Biochemist: The target is a Campylobacter glycosyltransferase family 2 protein: MINKKVGIIIPVYNVELYLKECLESVINQTYKNFTALLINDGSSDNSLEIAKEYARKDERFIIISKENDGLSSARNVGIEFFEGKYHFKESESEEDLFKFCLNDKLNPYKIHFLYQNKNKLNEEKIDYLIFLDSDDFWKLDCLEQCVKRMEGVDVLWFGVKPFYDGIKEGD

The starting minibinder is: MSEFIFLMISSKFGKNFENIDDEDDDDFGYIEAKSKEEALRLFAEKMIASPENGEGLREAYEILKQFLGITDEEEEEILQ

Computed backbone of the complex, before any changes:
């Protein structure tokens, strides 16, 4: 039932007030088999440091930091990463995280670094891709509910109700 | 859609996006498609058929379009 790998793309730009709640909802998901890719689109606030805190404590979190170029550019970097289009090489460690730089001839999105809490880049193939805005959060069984519904499906979508505004589906 | 099965979440702009009740087909939408063009067209048909939640479905549609790499010109041909 649960051998499918989920890739989560989370664009991050100046969301220091919201990012912790967002990432808590991801790290505490009942479905465990995921890689959360945080694309820091050149934040000037504390967003990158908050993202690094989560990457330090959980290997499922990976951060790519790039020059700011908008939400669409951040989503494209995430898509290309999970498609295996980027090649990184090891750089010096930083703040108890392994740090990698792009080892490709072209860098149109001006990627600065990748950060993660493991010293080896995985080439894991994901089965499903999902997008999460960094100022939103999920119910703890969100991924589990989505994964079990994906058999025979190419696109799945759903909405969520706020916890305090009504009865939540799948509590 | 070769090795990827797309999973999209319609969550937006505050915590109160979805206003469709539980047990409704609007809680989860499903598409099975043979091509990226068919996937986009089918999603657009679902979006048009559910106008009451158009803002969130439109955002999900734009994410799907971006993921599939469909240009505005290709989109016009697909949706004609």
């Amino acid at each position: 039932m649960i051998n499918k790998k989920v890739g989560i793309i989370i664009p991050v730009y100046n969301v220091e007030l919201y990012l912790k709640e967002c990432l808590e909802s991801v790290i505490n998901q009942t479905y465990k088999n995921f890689t959360a890719l945080l694309i820091n689109d050149g934040s000037s606030d504390n967003s990158l440091e908050i993202a690094k805190e989560y990457a330090r404590k959980d290997e499922r979190f990976i951060i790519i930091s790039k020059e700011n170029d908008g939400l669409s550019s951040a989503r494209n970097v995430g898509i290309e990463f999970f498609e295996g289009k980027y090649h990184f090489k090891e750089s010096e460690s930083e703040e108890d995280l392994f740090k990698f730089c792009l080892n490709d001839k072209l860098n149109p999105y001006k990627i600065h670094f990748l950060y993660q809490n493991k010293n080896k880049l995985n080439e894991e193939k994901i089965d499903y891709l999902i997008f999460l805005d960094s100022d939103d959060f999920w119910k703890l069984d969100c991924l589990e509910q989505c994964v079990k519904r994906m058999e025979g499906v190419d696109v799945l979508w759903f909405g969520v109700k706020p916890f305090y505004d009504g009865i939540k589906e799948g509590d | 859609m070769s090795e990827f099965i797309f999973l999209m979440i319609s969550s937006k702009f505050g915590k109160n996006f979805e206003n469709i009740d539980d047990e409704d087909d609007d809680d989860f939408g499903y598409i099975e498609a043979k091509s990226k063009e068919e996937a986009l067209r089918l999603f657009a048909e679902k979006m048009i058929a559910s106008p009451e939640n158009g803002e969130g479905l439109r955002e999900a549609y734009e994410i799907l379009k971006q993921f599939l790499g469909i240009t505005d010109e290709e989109e016009e041909e697909i949706l004609q």

Structural biologist: All structures and binding effects here are computed, and only experiments could confirm them.

Biochemist: If the binder carried F6K/D26M, would it bind more strongly?

Structural biologist: Yes, much more strongly in the prediction, making this the baseline. The binder's Phe6 only grazed the target. Lys6, in the first strand, forms backbone hydrogen bonds with target Asp127 and Leu129, bonds to Val153 and lies against Tyr128 and Met150. In the second strand, Met26 reaches target Lys139, Cys142, Gln145 and Phe158, where aspartate had no lasting contact. The pose shifts and strand pairing extends, though neither replacement can be credited alone.

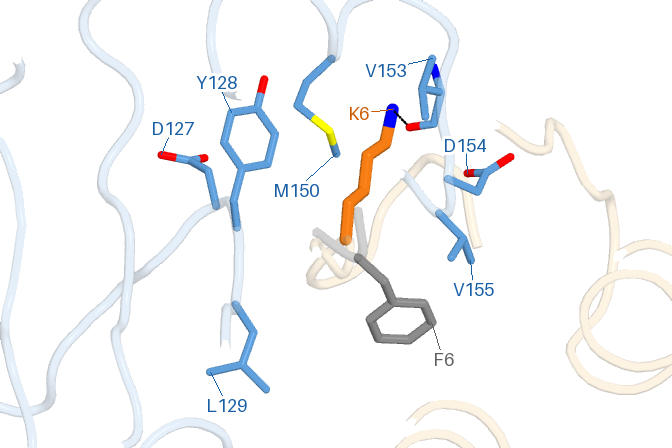
F6K beside target Asp127, Tyr128 and Met150, with the old side chain gray, the new one orange and target residues blue. Dashes in these pictures mark polar contacts in a single prediction; some don't hold up in repeat predictions, and the text doesn't count them.

Biochemist: I'm thinking about F28I/I63M. Is it worth it?

Structural biologist: Probably not; binding is predicted to fall. The binder's Phe28 spreads from the second strand across target Gln145, Cys146, Arg149, Leu156 and Phe158, whereas isoleucine only skims that area. Binder position 63 keeps its partners, so losing the broad ring is the likelier cause.

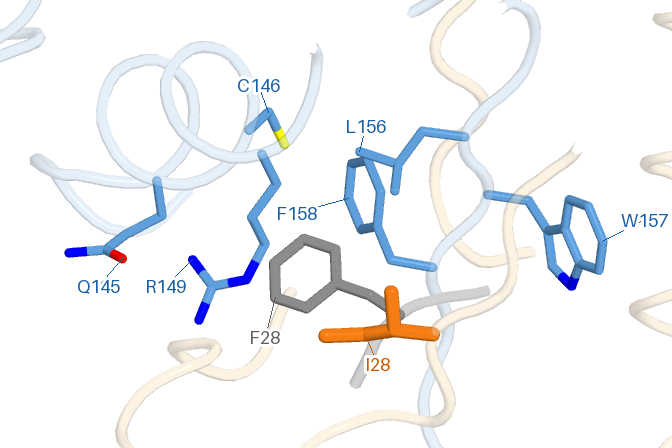
F28I near target Arg149, Leu156 and Phe158.

Biochemist: Does K6R/S10I strengthen binding?

Structural biologist: No, predicted binding gets weaker. Binder Arg6 forms a salt bridge with target Asp154, and Ile10 adds contacts with target Ile130, Trp138 and Val160. However, position 6 lets go of target Val153, and binder Met8 leaves target Leu156. Those losses may outweigh the gains.

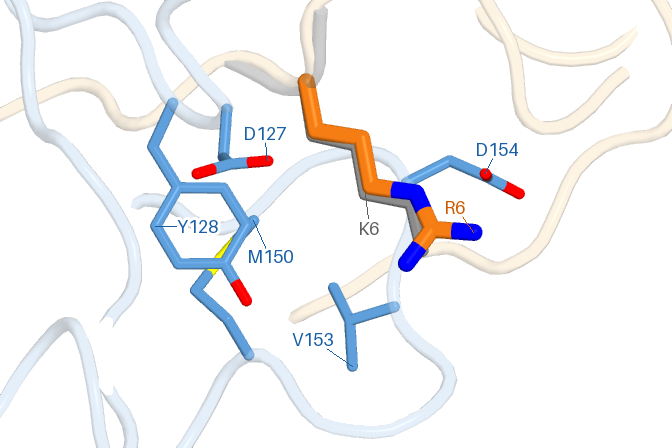
K6R near target Tyr128, Val153 and Asp154.

Biochemist: How would you classify binding with S11I/Y30Q/I31L: increased, decreased or unchanged?

Structural biologist: Increased, by prediction, and all three join the baseline. Ile11 keeps the binder's backbone bond to target Phe158 and adds a nonpolar contact with Trp157. Binder Gln30 bonds to the backbone of target Arg149, while Leu31 adds packing against target Val155. Better coverage of this hydrophobic strand plausibly helps.

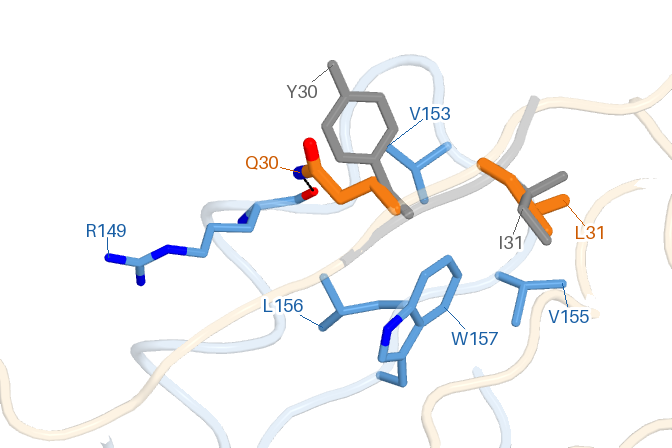
I31L and Y30Q beside target Arg149, Val155 and Trp157.

Biochemist: Would you expect F17W/F28I/E32R/F43W to loosen the binder's hold?

Structural biologist: Yes, the modelled hold loosens greatly. Binder Ile28 loses target Cys146 and Phe158, and Trp17 loses target Val160. Arg32 removes a negative binder charge near target Asp154, and Trp43 still meets target Trp157. Both trials containing F28I fare poorly, which suggests the ring matters without isolating it.

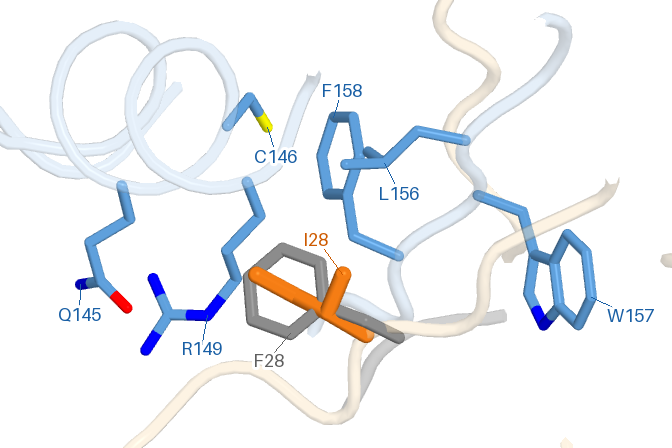
F28I with target Gln145, Cys146 and Phe158.

Biochemist: Could M8I/S10Q/D27Y boost affinity?

Structural biologist: Yes, a boost is predicted, and this becomes the baseline. Binder Ile8 occupies methionine's hydrophobic site among target Tyr128, Ile130, Cys146, Met150 and Leu156, trading Val6 for Phe158; its branched shape generally suits strands. Binder Gln10 reaches target Trp138 with a hydrogen bond that the shorter serine lacked. Tyr27 preserves the binder's backbone bond to target Gly159.

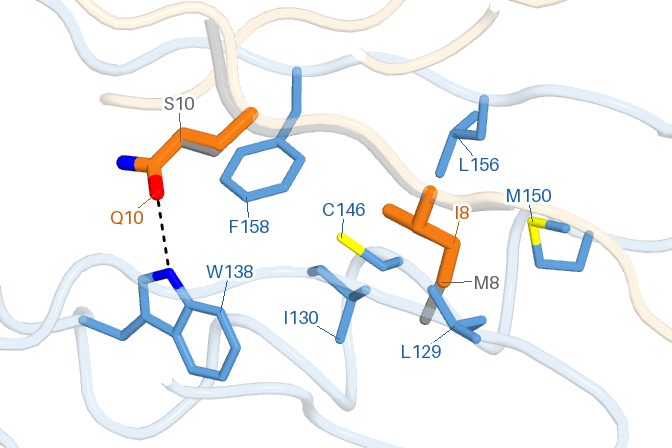
M8I and S10Q among target Ile130, Trp138 and Phe158.

Biochemist: If the binder carried M1L/D25E, would binding get stronger?

Structural biologist: No, it is predicted to stay about the same, so the baseline stands. Binder position 1 remains unengaged. Glu25 gives up the binder loop's salt bridge to target Lys139 and backbone bond to Lys161. The contacts don't explain why that costs so little.

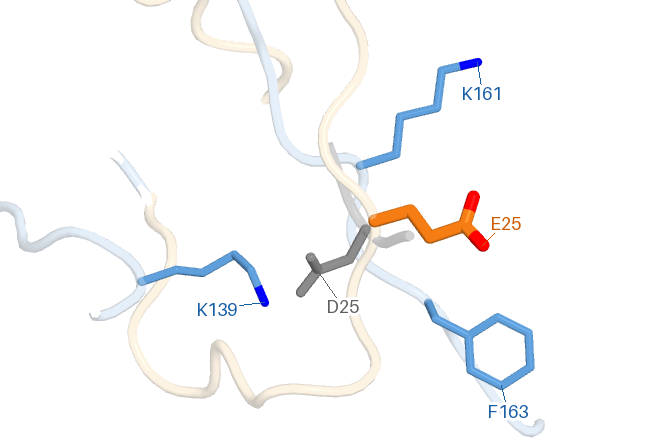
D25E near target Lys139 and Lys161.

Biochemist: Is D25S/A33N/I63W worth considering?

Structural biologist: Probably not; predicted binding falls sharply, and the binder cannot be placed reliably. In the baseline, its second helix rests Ile63 against target Arg75 and Phe131, while its Asp25 and Ala33 make polar contacts. Tryptophan might crowd the helix's site, but that is conjecture.

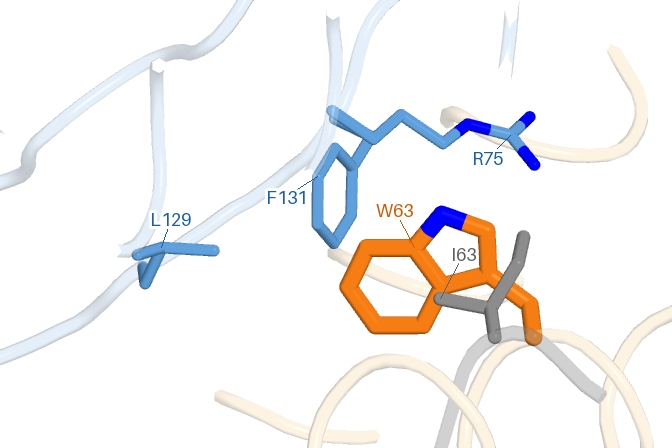
I63W near target Arg75 and Phe131, with the variant laid onto the baseline's pose.

Biochemist: Does D21E/G29V/A33K/Q66S strengthen binding?

Structural biologist: No, computed binding gets much weaker. Gln66, on the binder's second helix, hydrogen-bonds to target Ser72 and Asn76 and leans on Arg75; the shorter serine keeps only Asn76. The other three replacements each add a contact, so shortening this side chain is a reasonable suspect, although binder Asp25 also loses packing with target Lys139.

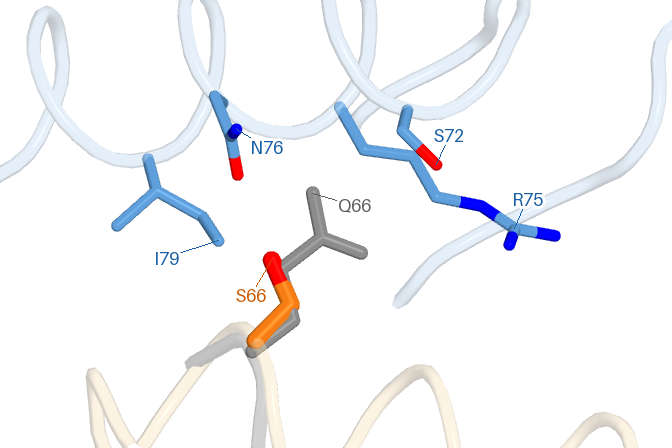
Q66S beside target Ser72, Arg75 and Asn76.

Biochemist: With S2E/I8W/I11V/L31W, is binding increased, decreased or unchanged?

Structural biologist: Greatly decreased in the prediction, with no trustworthy arrangement of the complex. The baseline's Ile8 is surrounded by hydrophobic target residues, and its Leu31 lies against target Val155 and Trp157. Tryptophans there may be too bulky to let the strands pair.

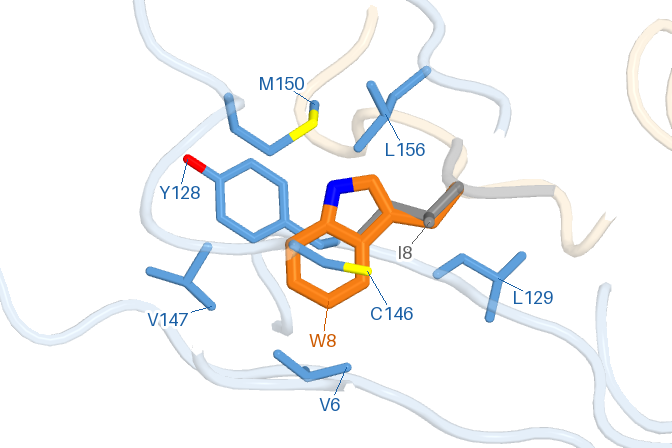
I8W among target Tyr128, Cys146, Met150 and Leu156.

Biochemist: Would you expect M1L/F13L/K46E/S50N to loosen the hold?

Structural biologist: No, the modelled hold tightens, giving a new baseline. The binder's loop residue Leu13 meets target Gly159 and Val160, where phenylalanine had no stable partner. Binder Leu1 now touches target Asp154, Glu46 stays against target Trp157, and Asn50 remains free. Binder Leu7 and Phe67 also gain packing, while Lys12 loses two salt bridges. The added packing may be worth more than those charge pairs.

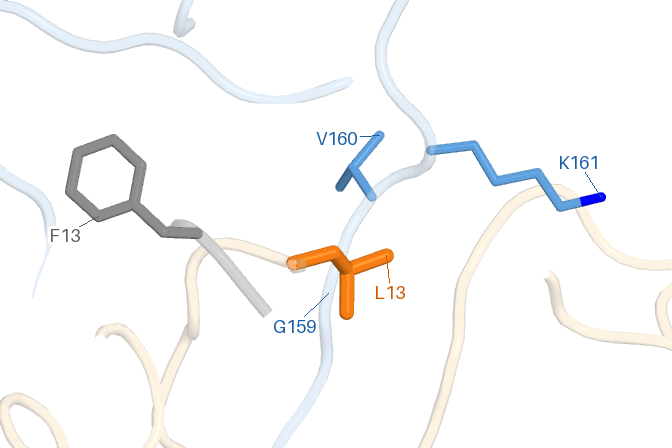
F13L beside target Gly159 and Val160.

Biochemist: Could L7R/M26P/F67L boost affinity?

Structural biologist: No, a large reduction is expected. Binder Arg7 keeps its backbone bonds but loses leucine's contacts with target Leu129 and Phe131, a nonpolar patch ill suited to a charge. Pro26 sheds nearly all of methionine's packing and may distort the binder's second strand. Binder Leu67 retains its partners and adds target Phe131, making it less suspect.

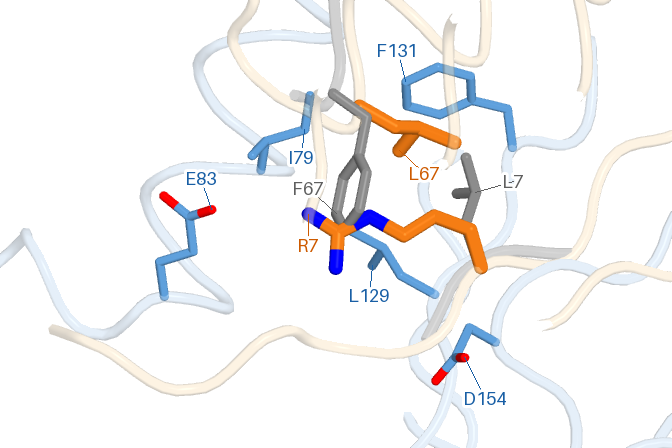
L7R and F67L near target Ile79, Leu129 and Phe131.

Biochemist: If the binder carried L7V/D22Q/F43L, would it bind more strongly?

Structural biologist: No, predicted binding stays about level, and the baseline is kept. Binder Val7 trades target Leu129 and Phe131 for Val155, Leu43 still meets target Trp157, and Gln22 loses the salt bridge to target Lys161. New packing from binder Leu57 and Leu64 may compensate. Valine loses the same partners as arginine did, so staying nonpolar may matter more than those particular contacts.

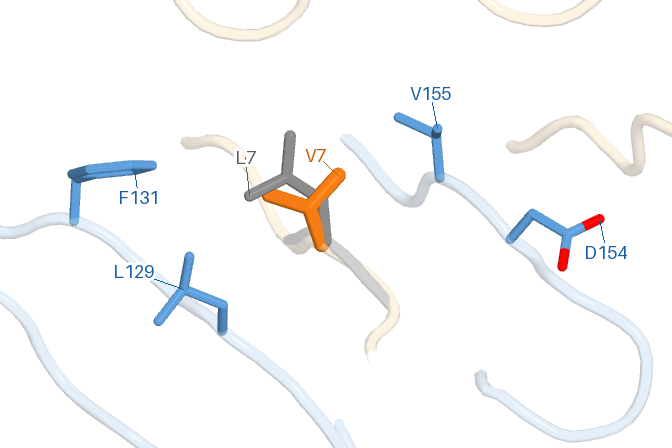
L7V near target Leu129, Phe131 and Val155.

Biochemist: What about Q10D/L31T/E46Q? Worth it?

Structural biologist: Probably not; binding is predicted to fall steeply. Binder Asp10 keeps the hydrogen bond to target Trp138 but brings a negative charge near Asp136. Binder Thr31 still touches target Val155 and Trp157, with a smaller, more polar surface. Most contacts survive, so repulsion and poorer hydrophobic burial are plausible causes.

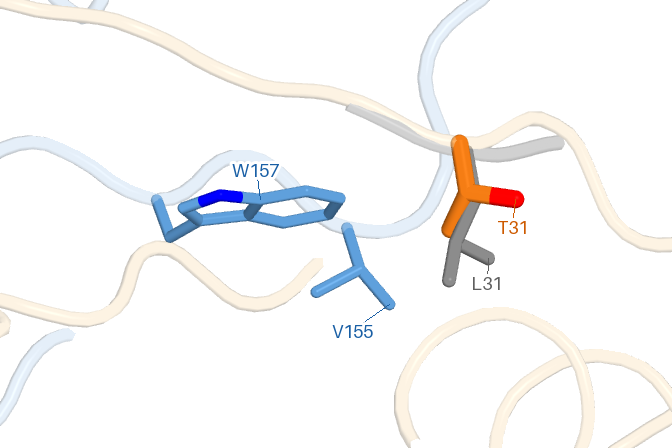
L31T against target Val155 and Trp157.

Biochemist: Does L1E/S2R/K6R/I11A strengthen binding?

Structural biologist: No, modelled binding weakens. Binder Ala11 keeps its backbone bond but no longer reaches target Trp157, Arg6 again lacks the bond to target Val153, and the binder's first two residues are disengaged. Binder Lys12 regains salt bridges to target Asp133 and Asp136, apparently without making up the difference.

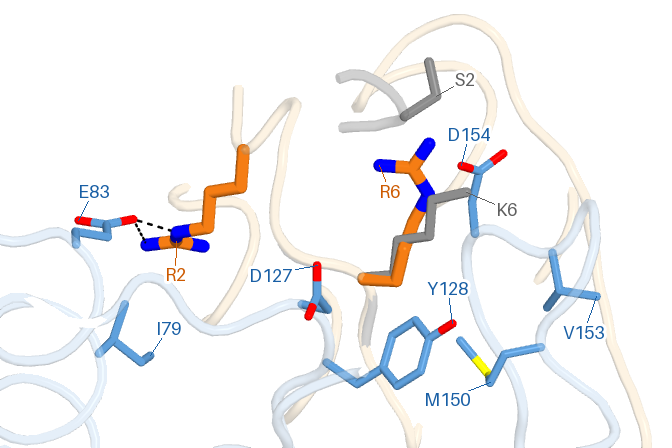
K6R and S2R with target Glu83, Tyr128, Val153 and Asp154.

Biochemist: Would you class binding with I8V/D24A/A33W as increased, decreased or unchanged?

Structural biologist: Decreased, according to the prediction. The smaller Val8 loses the binder's contact from that position to target Tyr128. In the binder's acidic loop, Ala24 cannot form a salt bridge with target Arg149, and Asp25 loses its own with target Lys139. Binder Trp33 adds packing against target Asp154 and Val155, seemingly too little to compensate.

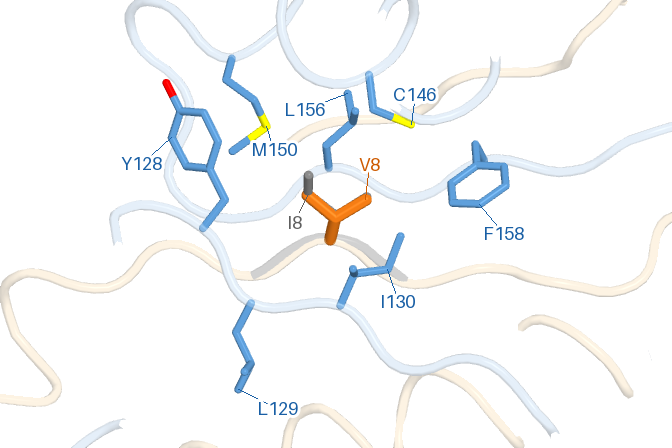
I8V among target Tyr128, Ile130 and Met150.

Biochemist: Which design comes out best overall?

Structural biologist: The one carrying M1L/F6K/M8I/S10Q/S11I/F13L/D26M/D27Y/Y30Q/I31L/K46E/S50N. It is predicted to bind far better than the start, with a confidently modelled interface.

Its sequence is: LSEFIKLIIQIKLGKNFENIDDEDDMYFGQLEAKSKEEALRLFAEEMIANPENGEGLREAYEILKQFLGITDEEEEEILQ

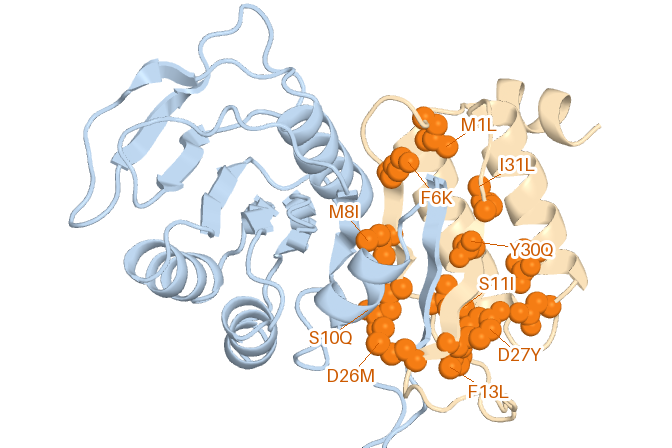
The final complex, with the target pale blue, the binder pale orange and side chains that differ from the start as orange spheres.

Biochemist: What does this target want from a binder?

Structural biologist: The predictions favor two binder strands making backbone hydrogen bonds with target Asp127, Leu129 and the stretch from Asp154 to Gly159. Along the binder's first strand and the following loop, they favor lysine at 6, a nonpolar residue at 7, isoleucine at 8 and 11, neutral glutamine at 10 and leucine at 13. On its second strand, they favor methionine at 26, a broad aromatic ring at 28 and leucine at 31. The binder's second helix supplies hydrophobic packing at 63 and 67, and a long polar side chain at 66 to reach target Ser72 and Asn76.

They argue against tryptophan at binder positions 8, 31 or 63, arginine at 6 or 7, a negative charge at 10, proline at 26, and smaller side chains at 8, 11, 28, 31 or 66. Extra salt bridges do not reliably improve predicted binding. Because the replacements come in groups, each preference for a single position remains an inference.